Engineer: The target is a type II toxin-antitoxin system VapC family toxin from Caldicellulosiruptor: MRKNNKKILKLIDANVILRFLLNDIAELNQIAKEIIKNNEVLILNEVVAEIVYVLEKVYKVERKNICNTLIKLFNHPNIFVQDLEMLTEAFKFYADKSIDFVDAILVAQNKCKGYTVYTFDKKLEKHLHS

The starting antibody Fv is: VH: QVQLVQSGAEVKKPGSSVKVSCKSSGGDSDGPNISWVRQAPGQGLDWMGGILTKLNNAAYAQKFQGRVTISADIFSNTAYMELNSLTSEDTAVYFCARMRGYDGNYYFDVWGQGTTVTVSS VL: QSALTQPPAVSGTPGQRVTISCSGSDSKYGNVDINWYQQFPGTAPKLLIYSNNKRPSVVPDRFSGSKSGTSASLAISGLQSEDEAEYYCAAGPGFPEETVFGGGTQLTVL

A model of the two together, with the target as the first chain:
């Protein structure tokens, strides 16, 4: 938060971020750039997960490239996330492991915040601290 | 406004590789998404692949899978296409082009001047 | 060979209206827009029509495109000698899928 002024963060959906990253539709890309340039925007964890899903499953982007791109995006001065430390940890597990991104968030919450995670998924259990 | 300038003509021996560059200038600071299209003498246009430059993600036509590598350097606004294991059938003009569009409608609105690659023994 | 079939050649005289057809061999192209490119000898292709019927501002309005199902057509009205070129239709379903070009049509102006 900037000093001296009360800031009201605006929410941004996955499609606006995707148009900004893909740079494929000139009109929508320009609108997305203007939104990010002129506003302080919050990307919710569930929106981050949707962006990851679309990039991986629709556009076939490699996991490491998704991670590098989104970490770079989250360092933009007008872009805010709910928990940058947690998301950064989730990306490490997502890039290097055979678990999906939502499961990587659970692992990151366990490691970063100490949450107990209950699951029937044995692949997920392998990454959790007791 | 946006211009694509390609590297110069090349003469190669069979079995070697070629790397063609495509530099964009004249407007967009983000660097455009780039496709590579080749045209053998007297033949039509043949899509080789493309790259989403911000995402550093390339895709290739099945015909070229395993022999072509497409990459980009966002700092220099330059895309590259490298084709390996050349044969005389790879003699062609190689074009880069800016990709635009979405869902069921990708098109190429700006083209480089072309790079002639000749493969002869 | 190409999934998009074009006649190899068409001809016309100055002032005539000519059309160039582009037919898909597979029903999957019914939902994919068709683009058209013009190419003069020794030069790069140039975008002529995109999204079936849209024209870049620099392209004269005597060029028009249409599509019905898997069949598309490029029309050139008021034919001029400078229209003599190769014309390609293309289907670009979207990244990461392959763009397909038609075999090309040589337009001769008599």
């Amino acid at each position: 938060m900037r000093k001296n002024n009360k800031k009201i963060l605006k929410l941004i959906d996955a499609n606006v971020i995707l148009r900004f990253l893909l740079n494929d539709i000139a009109e929508l890309n320009q609108i997305a750039k203007e939104i990010i340039k002129n506003n302080e925007v919050l990307i919710l964890n569930e929106v981050v997960a949707e962006i990851v899903y679309v990039l991986e499953k629709v556009y076939k982007v490699e996991r490491k490239n998704i991670c590098n791109t989104l970490i770079k995006l989250f360092n933009h001065p007008n872009i805010f996330v709910q928990d940058l430390e947690m998301l950064t940890e989730a990306f490490k597990f997502y890039a290097d492991k055979s678990i999906d991104f939502v499961d990587a968030i659970l692992v990151a919450q366990n490691k970063c915040k100490g949450y107990t995670v209950y699951t029937f998924d044995k692949k997920l259990e392998k990454h959790l601290h007791s | 406004q946006v211009q694509l300038v390609q590297s110069g003509a090349e003469v190669k021996k069979p079995g070697s590789s070629v790397k063609v560059s495509c530099k964009s200038s004249g407007g967009d600071s983000d660097g455009p998404n780039i496709s590579w299209v080749r045209q053998a003498p007297g033949q039509g246009l043949d899509w080789m692949g493309g790259i989403l430059t911000k995402l550093n993600n390339a895709a290739y036509a099945q015909k070229f899978q395993g022999r072509v590598t497409i990459s980009a350097d966002i700092f220099s606004n330059t895309a590259y296409m490298e084709l390996n294991s050349l044969t005389s059938e790879d003699t062609a003009v190689y074009f880069c082009a800016r990709m635009r569009g979405y869902d069921g409608n990708y098109y190429f609105d700006v083209w480089g001047q072309g790079t002639t690659v000749t493969v002869s023994s | 060979q190409s999934a998009l079939t074009q006649p190899p050649a068409v001809s016309g005289t100055p002032g005539q209206r000519v059309t160039i057809s582009c037919s898909g061999s597979d029903s999957k192209y019914g939902n994919v827009d068709i683009n058209w490119y013009q190419q003069f000898p020794g030069t790069a292709p140039k975008l002529l029509i995109y999204s079936n019927n849209k024209r870049p501002s620099v392209v004269p309005d005597r060029f028009s495109g249409s599509k019905s199902g898997t069949s598309a057509s490029l029309a050139i009205s008021g034919l001029q000698s400078e229209d003599e070129a190769e014309y390609y239709c293309a289907a670009g379903p979207g990244f990461p899928e392959e763009t397909v070009f038609g075999g090309g049509t040589q337009l001769t102006v008599l």

Analyst: All structures and substitution effects here are inferred from computational predictions, not measured.

Engineer: Numbering sequentially along each chain, what do VH L55R in CDR-H2 and G101E in CDR-H3 do?

Analyst: They are predicted to impair binding. In the parent, VH Leu55 rests against target Leu22, Leu55 and Thr69, while VH Gly101 shares a backbone hydrogen bond with target Asp24. The variant has no reliable pose, but charge may suit neither site: one is largely hydrophobic, the other already acidic.

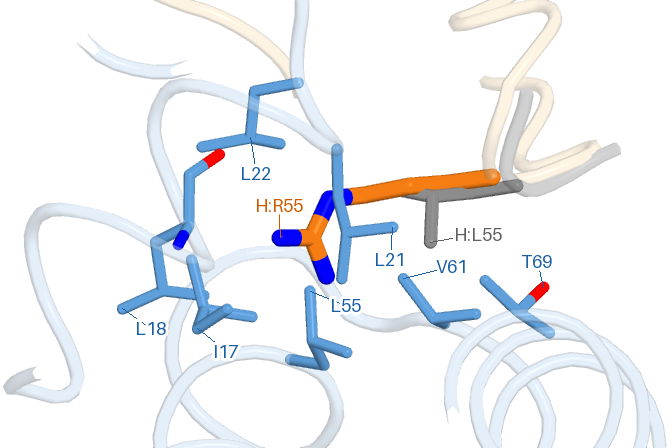
VH L55R is overlaid on the parent's pose near target Leu21, Leu22, Leu55 and Thr69, with the old side chain gray, the new orange and the target blue. Throughout, dashed lines are the polar contacts of just the one model drawn; a bond that most other predictions lack is treated as absent in the text.

Engineer: What about VH L55R with N57K, both in CDR-H2?

Analyst: Computed binding goes down. The parent's VH Asn57 hydrogen-bonds to the target's Tyr59 backbone and touches its Val61. This variant cannot be placed with confidence either. The shared arginine is a suspect, but neither round isolates it.

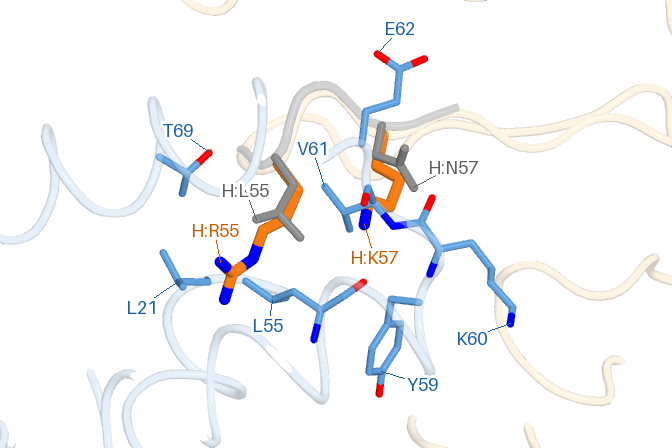
VH L55R and N57K are overlaid on the parent's pose near target Leu55, Tyr59 and Val61.

Engineer: And VL G30A in CDR-L1 with F95W in CDR-L3?

Analyst: The pair is predicted to improve binding greatly and becomes the parent. VL Phe95 only grazes target Tyr59, whereas tryptophan packs against it, plausibly through its broader ring system. VL position 30 makes no steady contact in either form, though an indirect contribution remains possible.

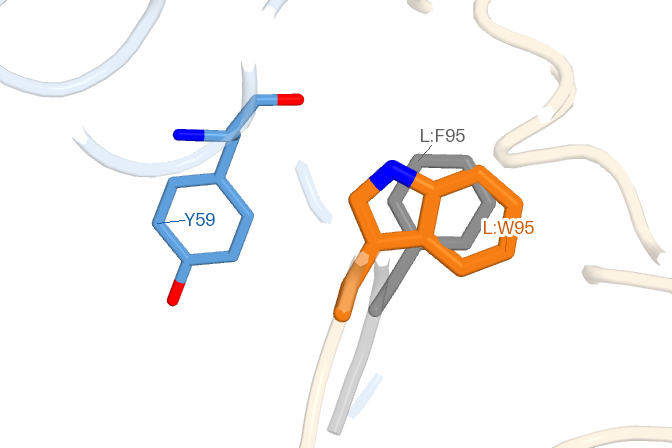
VL F95W is shown beside target Tyr59.

Engineer: How does VL W95L fare on its own?

Analyst: It is predicted to be harmful, so tryptophan stays. Leucine scarcely reaches target Tyr59, suggesting that this position needs a large surface as well as hydrophobicity.

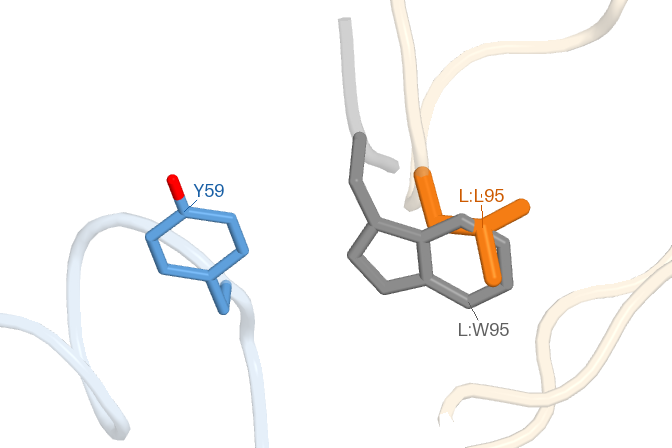
VL W95L is shown beside target Tyr59.

Engineer: What does VH N57D do in CDR-H2?

Analyst: Computed binding goes up, and the substitution is carried forward. Aspartate keeps the contact with target Val61 and trades the Tyr59 backbone bond for hydrogen bonds to the target's Glu62 backbone and Asn65. Its carboxylate, a good acceptor, may suit those donors.

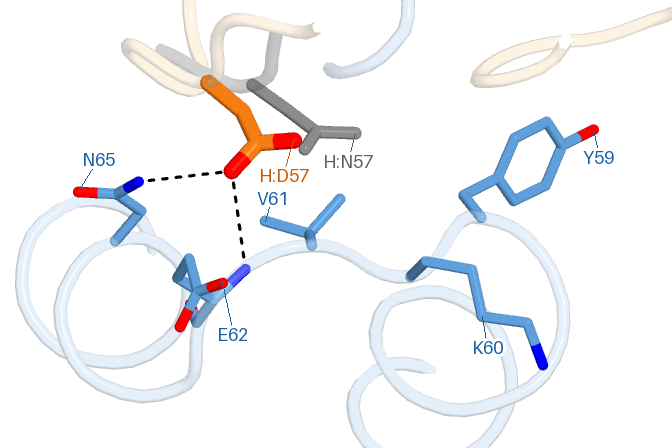
VH N57D appears among target Tyr59, Val61, Glu62 and Asn65.

Engineer: And VH L55F with R100A in CDR-H3?

Analyst: That combination is predicted to impair binding. Phenylalanine retains leucine's partners and adds target Val61 and Asn65, while alanine drops arginine's faint touch on target Ala26. Despite other gains, VH Asn33 loses its bond to target Asn23, and VL Trp95 its packing on target Tyr59. The bulkier ring may shift the fit, though either substitution could be responsible.

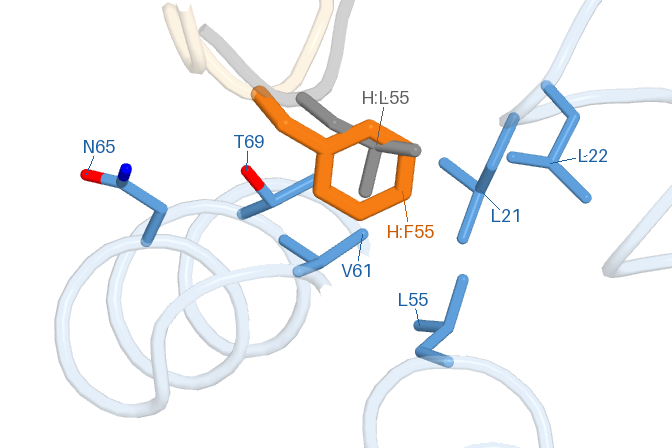
VH L55F appears among target Leu21, Leu22, Leu55, Val61, Asn65 and Thr69.

Engineer: What happens with VH N33V in CDR-H1 plus R100K?

Analyst: Computed binding goes down sharply, leaving no dependable pose. The parent's VH Asn33 hydrogen-bonds to the backbone of target Leu22 and Asn23, which a valine side chain cannot do. That seems a likelier cause than the conservative swap at the lightly engaged VH Arg100.

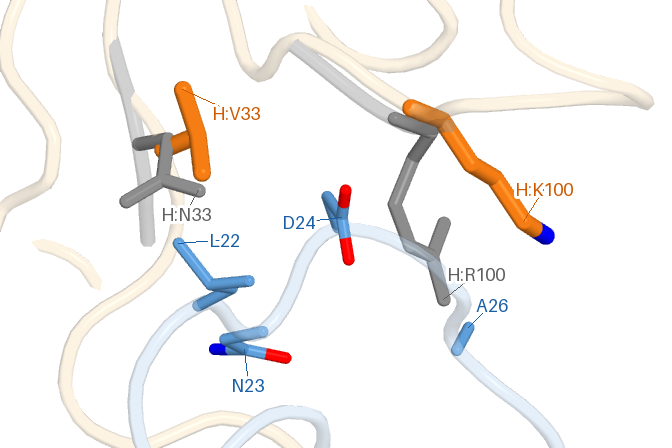
VH N33V and R100K are shown with target Leu22, Asn23, Asp24 and Ala26.

Engineer: How about VH K54G in CDR-H2 with R100F?

Analyst: This pair is predicted to be very harmful. VH Lys54 lies against target Leu21 and bonds through its backbone to target Thr69; glycine only brushes both. Phenylalanine gains packing on target Asp24 and Ala26. Lost contact and a looser loop at the glycine may outweigh that gain.

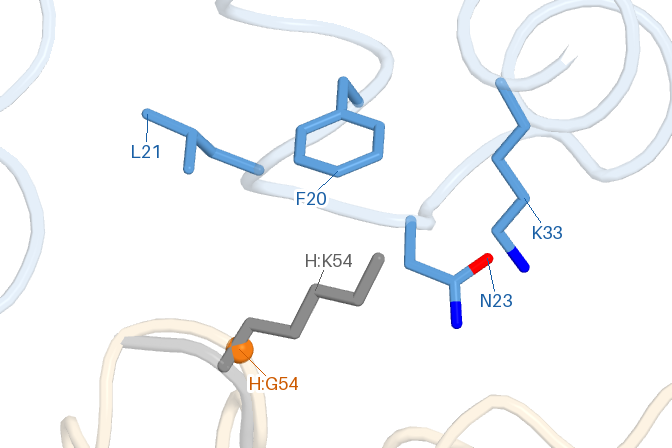
VH K54G is shown near target Phe20, Leu21, Asn23 and Lys33.

Engineer: And VH N33S alone?

Analyst: It is predicted to impair binding severely. Serine loses the bonds to the target's Leu22 and Asn23 backbone, probably because it is too short. VH Leu55 also leaves target Leu22, and VH Tyr106 stops packing against target Asp24. A new bond from VH Arg100 to target Asn23 does not compensate.

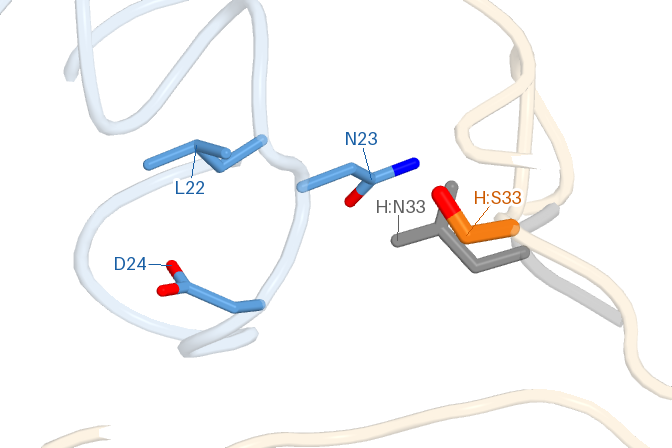
VH N33S appears beside target Leu22, Asn23 and Asp24.

Engineer: What comes of VH D30N in CDR-H1 with G101E?

Analyst: Computed binding goes down steeply, and the pose is uncertain. In the parent, VH Asp30 forms a salt bridge with target Lys33 and bonds through its backbone to target Asn23. Asparagine removes the charge, while glutamate may be repelled by target Asp24. Either could matter.

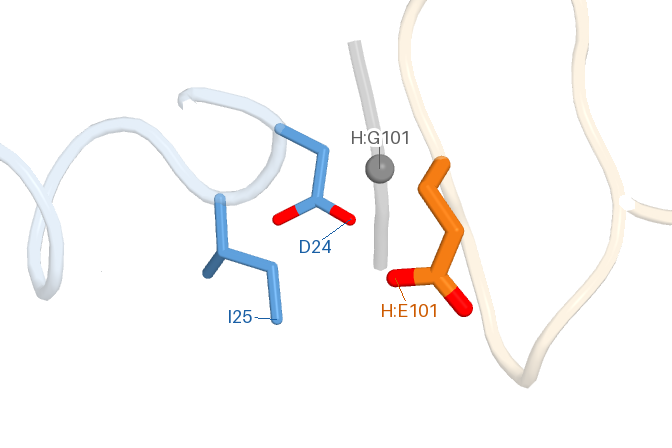
VH G101E is shown with target Asp24 and Ile25.

Engineer: How does a round with VH D57Q and G101A go?

Analyst: Together they are predicted to be helpful, and both enter the parent. The longer glutamine keeps aspartate's contacts and adds packing against target Glu62. Alanine preserves the backbone bond to target Asp24 and rests its methyl group on that residue. VL Trp95 also gains a hydrogen bond to the target's Tyr59 backbone. The credit cannot be divided between the substitutions.

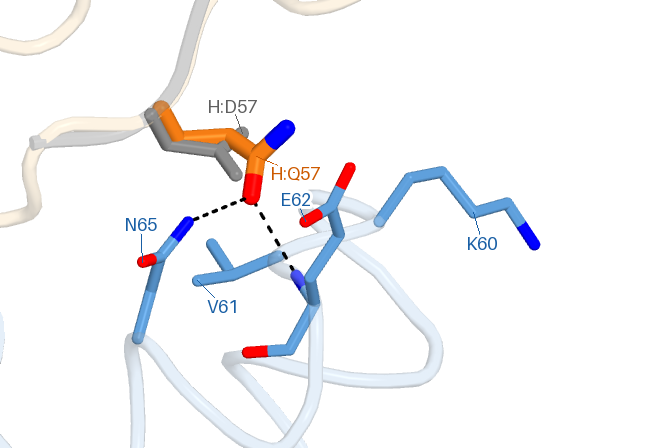
VH D57Q appears among target Lys60, Val61, Glu62 and Asn65.

Engineer: What about VH N33H with VL W95R?

Analyst: Computed binding goes far down. Histidine loses asparagine's bonds to the target backbone and merely skims Asn23. Arginine gives up tryptophan's packing and bond to target Tyr59 and brings positive charge near target Lys60, which VL Pro96 no longer packs against. Both changes plausibly contribute.

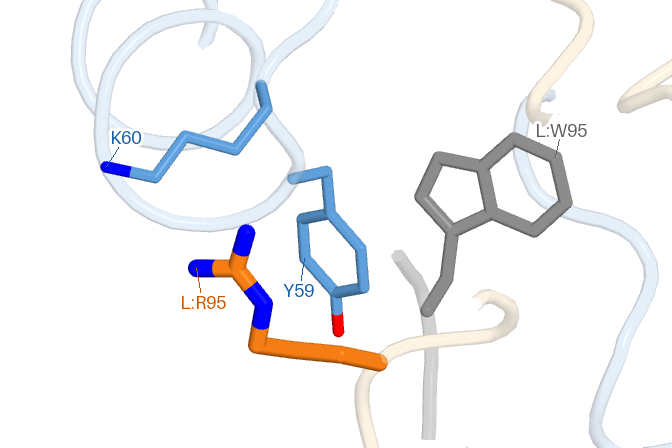
VL W95R is shown beside target Tyr59 and Lys60.

Engineer: And VH K54I with Q57N?

Analyst: They are predicted to be harmful. Isoleucine keeps target Leu21 and adds Asn23. Asparagine returns to the target's Tyr59 backbone, giving up Glu62 and Asn65, and VL Trp95 loses its hydrogen bond. This fits asparagine's earlier disadvantage against aspartate, although isoleucine's own effect is unknown.

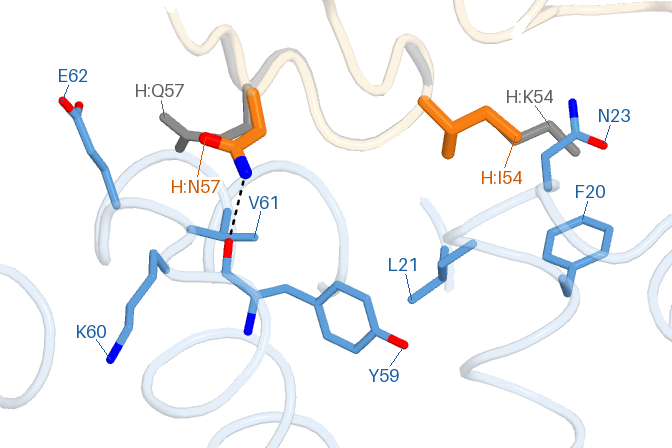
VH Q57N and K54I are shown with target Leu21, Asn23, Tyr59, Val61 and Glu62.

Engineer: What do VH D30E and Q57V do?

Analyst: They are predicted to impair binding greatly. Valine cannot make glutamine's side-chain hydrogen bonds, and glutamate might disturb the backbone bond from VH position 30 to target Asn23. Without a trustworthy pose, both explanations are tentative.

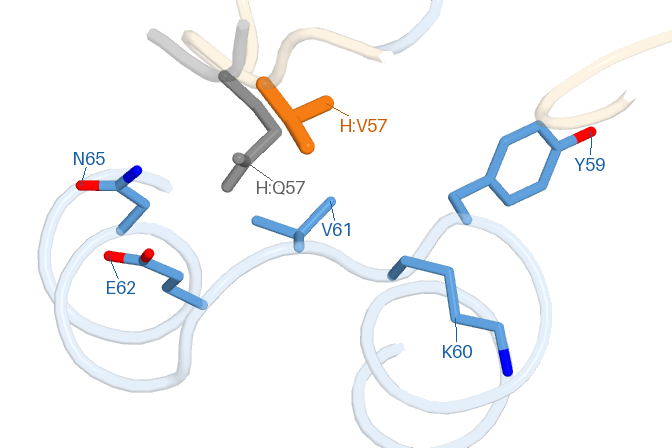
VH Q57V appears among target Tyr59, Val61, Glu62 and Asn65.

Engineer: And VH A101L in CDR-H3?

Analyst: Computed binding goes down. Leucine keeps alanine's bond and packing with target Asp24 and reaches target Ile25, while VH Lys54 gains contact with target Asn23. These contacts do not explain the decline.

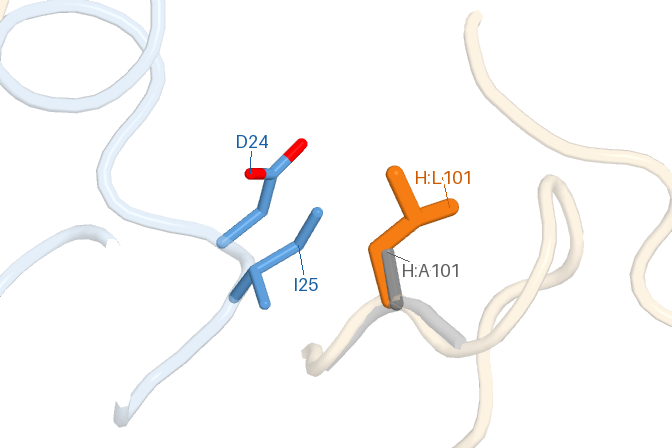
VH A101L is shown with target Asp24 and Ile25.

Engineer: Which design is best overall?

Analyst: The one carrying VH N57Q and G101A with VL G30A and F95W. Its predicted binding is far better than the starting design's, and its interface is modelled with confidence: VH: QVQLVQSGAEVKKPGSSVKVSCKSSGGDSDGPNISWVRQAPGQGLDWMGGILTKLNQAAYAQKFQGRVTISADIFSNTAYMELNSLTSEDTAVYFCARMRAYDGNYYFDVWGQGTTVTVSS VL: QSALTQPPAVSGTPGQRVTISCSGSDSKYANVDINWYQQFPGTAPKLLIYSNNKRPSVVPDRFSGSKSGTSASLAISGLQSEDEAEYYCAAGPGWPEETVFGGGTQLTVL

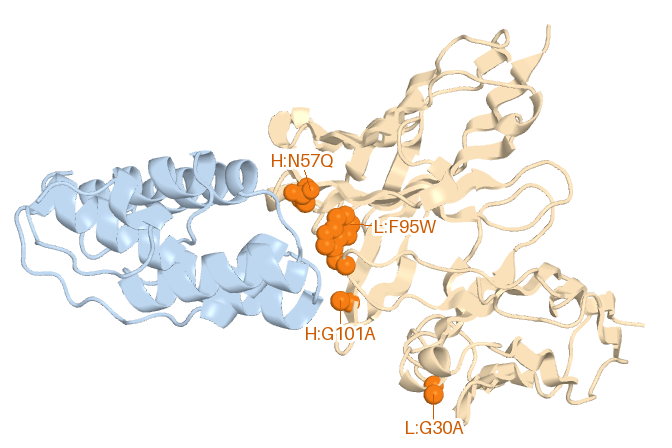
The final complex shows the target in pale blue and the binder in pale orange, with side chains that differ from the start as orange spheres.

Engineer: What does this target want from a binder?

Analyst: The predictions favor hydrogen bonds to its backbone, supported by closely fitted packing. They prefer asparagine at VH 33 for target Leu22 and Asn23, leucine at VH 55 for the hydrophobic patch, and tryptophan at VL 95 for target Tyr59. VH 57 does best with a polar side chain engaging target Glu62 and Asn65, such as glutamine or aspartate, and VH 101 with a small residue beside target Asp24. The best design also retains VH Asp30, Lys54 and the salt bridge from VH Asp28 to target Lys33.

They disfavor serine at VH 33 and leucine at VH 101 or VL 95. Paired substitutions also caution against charge or extra bulk at VH 55, glycine at VH 54, and like charges near target Asp24 or Lys60. Added contacts alone do not ensure better predicted binding.